Interviewer: The target is the FAD assembly factor SdhE from Neisseriaceae: MVTFDESAKRRIRFLTRRGLLELDILLGRFMETEFQHLSDEELVIFVEILDLPDQEFLALVNQKEQADRDDFKLILEKIRNA

The starting nanobody, numbered sequentially along its chain, is: EVQLLESGGGEVQPGGSLRLSCAASGFTISTSTMSWYRQAPGKQREWVSVIASNGVAAYAESVKGRFTISRDNAKNTLYLQMSSLRAEDTAVYYCAKARGGRFSIREEAYPYWGQGTLVTVKP

Designer: All structures and changes in binding discussed here are computed predictions, with no measurement to confirm them.

Interviewer: The first design is G55A in the binder's CDR2, where the glycine only grazes target R11. Does it enhance binding?

Designer: No, predicted binding is about the same. The added methyl rests against R11 to little apparent benefit, so the starting design remains the current lead.

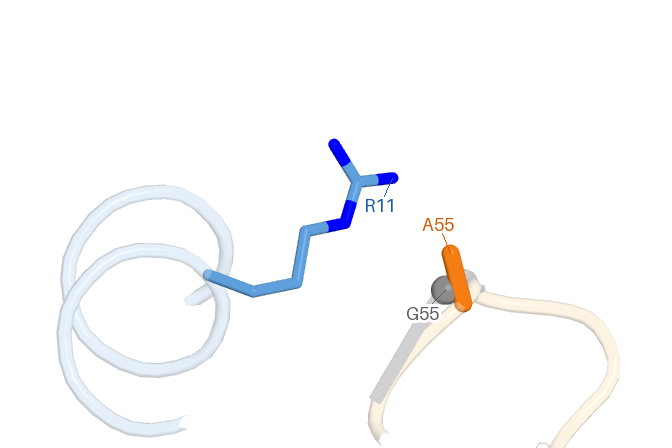
G55A beside target R11, with the old side chain in gray, the new one in orange and target residues in blue. The close-ups each come from a single predicted structure, whose polar contacts are dashed; a bond that most other predictions lack is treated as absent in the text.

Interviewer: Binder N54, in CDR2, lies against target L15 and hydrogen-bonds to D51, with a backbone hydrogen bond to R11. How does N54W alter recognition?

Designer: Predicted recognition worsens sharply, and no reliable pose emerges. Tryptophan's double ring may be too large to fit while preserving those hydrogen bonds.

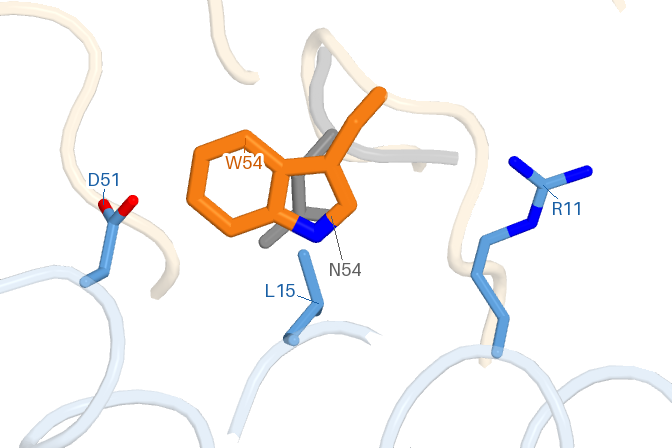
N54W with target R11, L15 and D51.

Interviewer: Next, G55D and A58T come together in CDR2, where G55 brushes target R11 and A58 sits against target F4. Is this an improvement on the current lead?

Designer: No, it is a predicted step backward, with no dependable pose. The new charge or the branched threonine could be responsible, but their effects can't be separated.

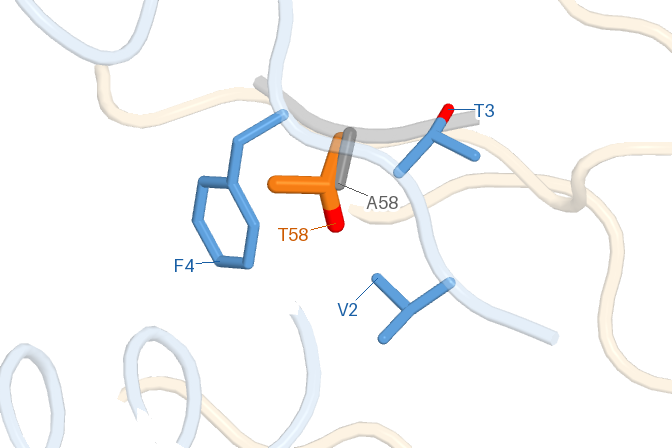
A58T with target V2, T3 and F4.

Interviewer: V56 in CDR2 nestles among target F4, I12 and V47. Tell me whether V56M leaves binding better or worse.

Designer: Much worse, by the prediction, and the binder's placement becomes uncertain. Methionine is hydrophobic too, so the likely problem is shape: a long, flexible chain replaces a compact, branched one.

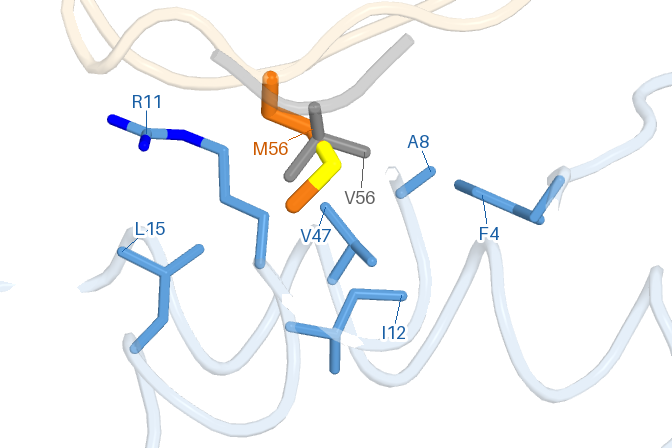
V56M among target F4, A8, R11, I12, L15 and V47.

Interviewer: Predict the effect on complex formation of A58L, which enlarges the binder's alanine against target F4.

Designer: Complex formation is predicted to be strongly disfavoured. There is no trustworthy pose to explain why, though leucine may be hard to accommodate in the loop as it stands.

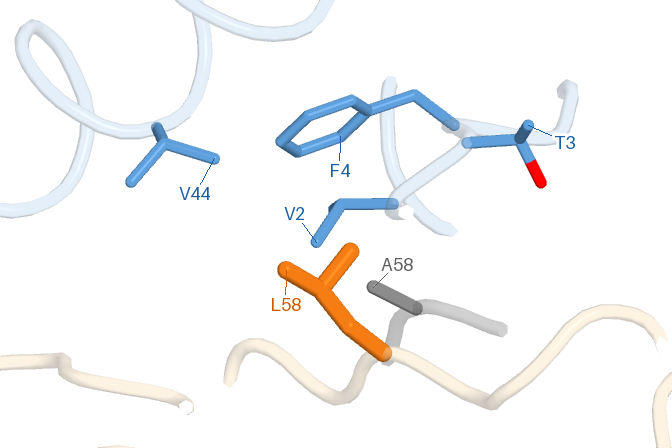
A58L with target V2, T3, F4 and V44.

Interviewer: A57 in CDR2 makes only glancing contact with target F4 and A8. Comment on whether A57I favours or disfavours binding.

Designer: It strongly favours predicted binding, and this design becomes the current lead. Yet isoleucine still hardly reaches F4 and A8. Binder Y59 loses a backbone hydrogen bond to target T3, binder E61 stops resting on T3, and binder R106 comes near the similarly charged target R69. Those contacts don't explain the gain. Perhaps the branched side chain steadies CDR2.

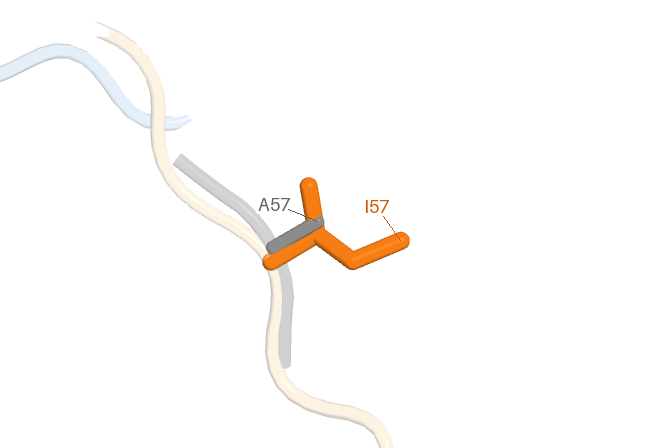
A57I, with no target residue close enough to be drawn.

Interviewer: On that lead, A58G removes the binder's methyl that meets target F4. Does it enhance binding?

Designer: No, it is expected to reduce binding greatly. Glycine loses F4 and only skims target V2 and T3, although binder Y59 and E61 regain their T3 contacts. The methyl probably supplies useful hydrophobic contact, and glycine may also loosen the backbone.

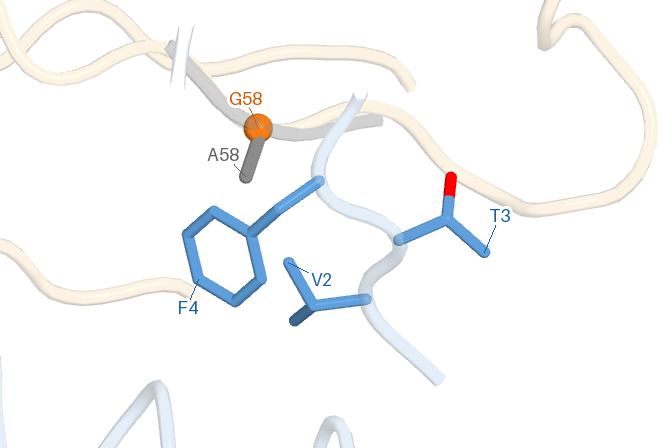
A58G with target V2, T3 and F4.

Interviewer: In the binder's CDR3, R102 leans on target D51. How does R102I change recognition?

Designer: Modelled recognition becomes far worse. Isoleucine still touches D51, so contact alone seems insufficient. An acidic residue plausibly prefers a positive neighbour to a hydrocarbon that screens it from water.

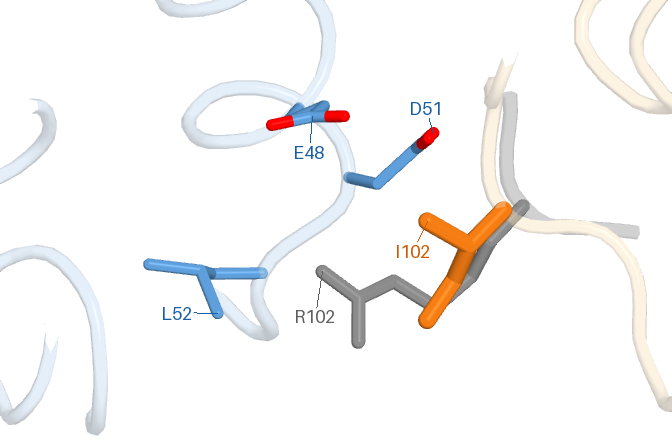
R102I with target E48, D51 and L52.

Interviewer: F103 in CDR3 covers target F4, V44 and V47 and makes a backbone hydrogen bond to D51. Is F103N an improvement on the current lead?

Designer: No, the prediction is a large step backward, without a convincing pose. Small, polar asparagine is presumably a poor substitute for an aromatic ring on this hydrophobic patch.

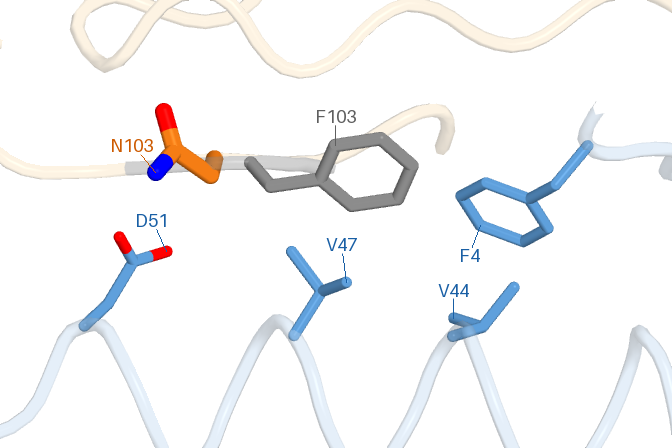
F103N laid onto the earlier design's pose, with target F4, V44, V47 and D51.

Interviewer: F103I puts a hydrophobic residue in place of that same ring on target F4, V44 and V47. Is binding better or worse?

Designer: Far worse, as modelled. Isoleucine keeps V44 and V47 but loses F4 and the bond to D51, and the pose shifts. Binder W47 trades target V2 for E41, while binder A58 meets target D40 and binder N54 lets go of target R11 and L15. The ring's size and shape seem to help hold the whole binder in position.

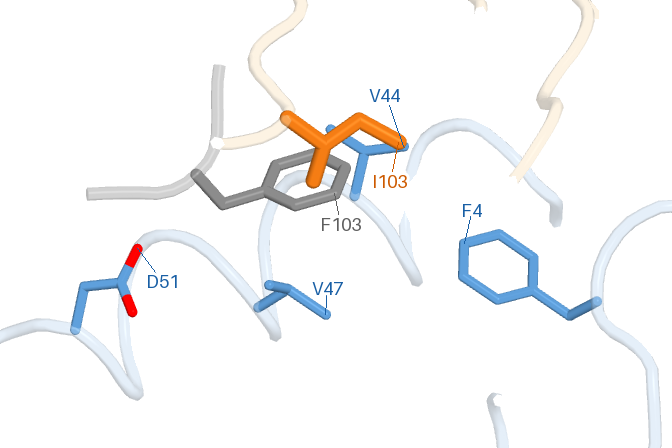
F103I with target F4, V44, V47 and D51.

Interviewer: I105 in CDR3 touches target V2. Predict what I105V does to complex formation.

Designer: It is predicted to leave complex formation essentially unaffected, so the current lead stays. Valine still reaches V2, suggesting the extra carbon is dispensable. Elsewhere, binder N54 loses its bond to target D51, but binder Y59 and E61 recover contacts with target T3, and binder R106 moves away from target R69. These changes may offset each other.

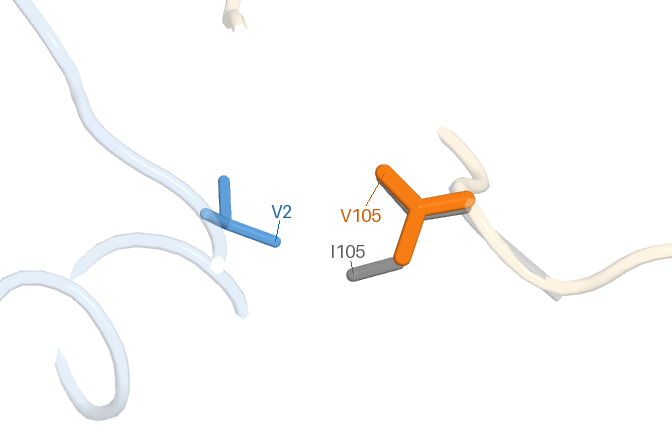
I105V beside target V2.

Interviewer: V56Y places an aromatic ring where the binder's valine meets target F4, I12 and V47. Does that favour or disfavour binding?

Designer: It heavily disfavours computed binding, and no pose is reliable. Taken with the methionine result, this suggests a snug site with little room for anything longer than valine.

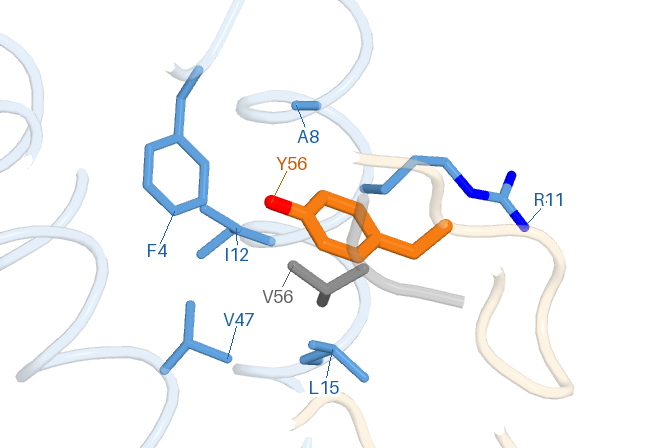
V56Y among target F4, A8, R11, I12, L15 and V47.

Interviewer: A58L comes up again, replacing the alanine on target F4, now with I57 beside it in the binder. Does it enhance binding?

Designer: No, predicted binding is roughly unaltered, and alanine stays. Leucine contacts target V2 and F4, while binder F103 gains target E48 and binder I105 gains target V44. In exchange, binder V56 loses target F4 and I12, and binder R102 loses target D51. The same mutation is very costly without A57I, so tolerance here appears to depend on the neighbouring residue.

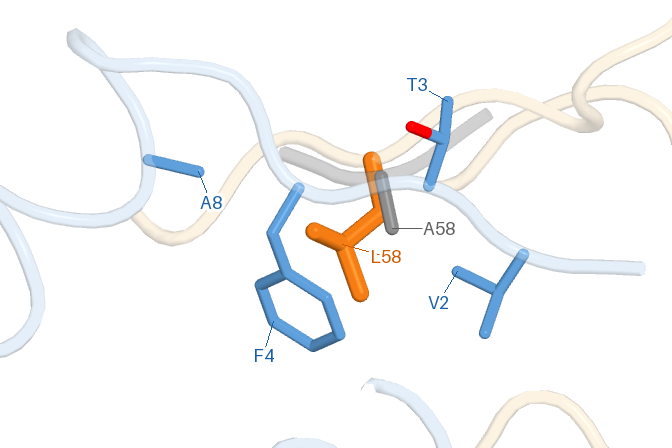
A58L with target V2, T3, F4 and A8.

Interviewer: N54H replaces the CDR2 asparagine that engages target R11, L15 and D51. How does it alter recognition?

Designer: Predicted recognition improves, and N54H joins A57I in the current lead. Histidine keeps the L15 contact and the hydrogen bond to D51. The backbone bond to R11 isn't seen in this model, but binder V56 now rests against R11. Unlike bulky tryptophan, a small polar ring may add surface while still fitting beside the aspartate.

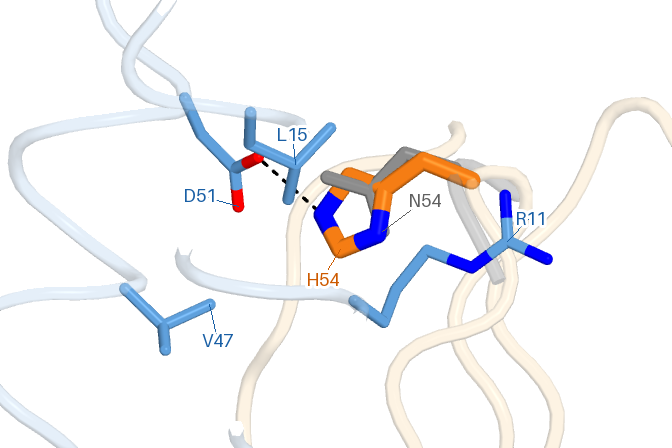
N54H with target R11, L15, V47 and D51.

Interviewer: Y59F in CDR2 comes with R102K in CDR3. Y59 pairs backbone to backbone with target T3, and R102 lies against target D51. Is the pair an improvement?

Designer: Yes, a predicted improvement, and both mutations enter the current lead. F59 keeps the backbone bond, which needs no hydroxyl, and K102 stays on D51, retaining the positive charge that isoleucine lacks. The unchanged contacts don't account for the gain, and neither mutation can be credited alone.

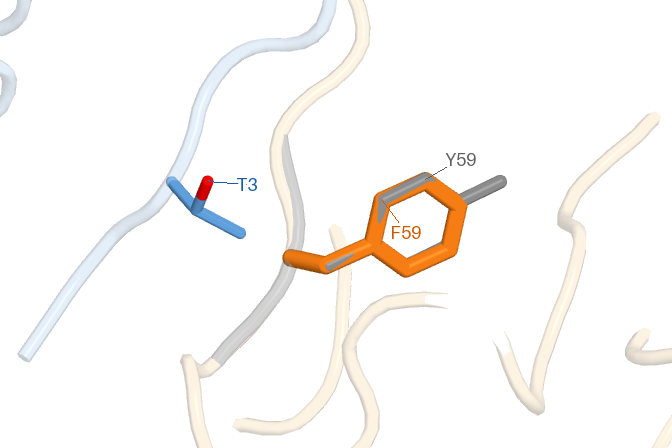
Y59F beside target T3.

Interviewer: Binder A58 touches target F4, and binder F103 spans target F4, V44 and V47, with a backbone bond to D51. Predict the effect of A58P with F103I on complex formation.

Designer: It is predicted to be strongly disfavoured, with no credible pose. F103I is already damaging alone in an earlier lead, and proline may distort the backbone beside binder F59, but its share is unknown.

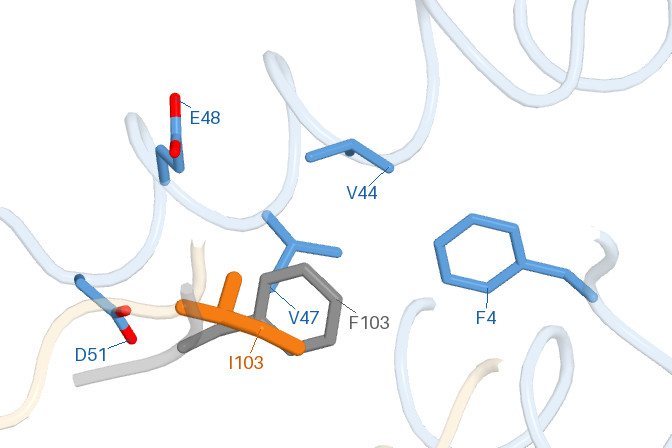
F103I with target F4, V44, V47, E48 and D51.

Interviewer: Which design is best overall?

Designer: The one carrying N54H, A57I, Y59F and R102K. It is predicted to bind far better than the start, with a confidently modelled interface. Its sequence is: EVQLLESGGGEVQPGGSLRLSCAASGFTISTSTMSWYRQAPGKQREWVSVIASHGVIAFAESVKGRFTISRDNAKNTLYLQMSSLRAEDTAVYYCAKARGGKFSIREEAYPYWGQGTLVTVKP

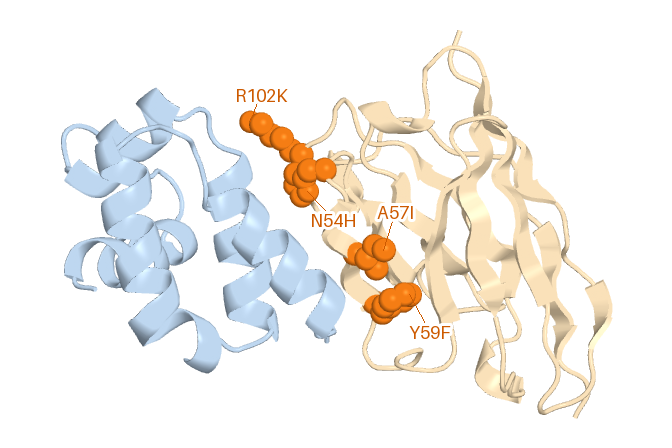
The whole final complex, with the target in pale blue, the binder in pale orange and side chains that differ from the start as orange spheres.

Interviewer: What does this target want from a binder?

Designer: The predictions favour closely fitted hydrophobic side chains around target F4, I12, V44 and V47. In the binder, that means compact valine at 56, a phenylalanine ring at 103 and alanine at 58, where leucine is tolerated only alongside I57. Isoleucine at 57 is itself strongly favoured despite scant contact.

Around target D51, they favour a modestly sized hydrogen-bonding residue at binder position 54 and a positive one at 102. In the final model, H54 also meets target L15 and shows the backbone bond to R11. The target's N-terminus is held by backbone bonds from binder F59 to T3 and from binder E61 to M1, with framework W47 and K64 against target V2 and T3.

The predictions argue against tryptophan at binder position 54, long or bulky residues at 56, glycine at 58, a hydrocarbon in place of the charge at 102, and loss of the ring at 103.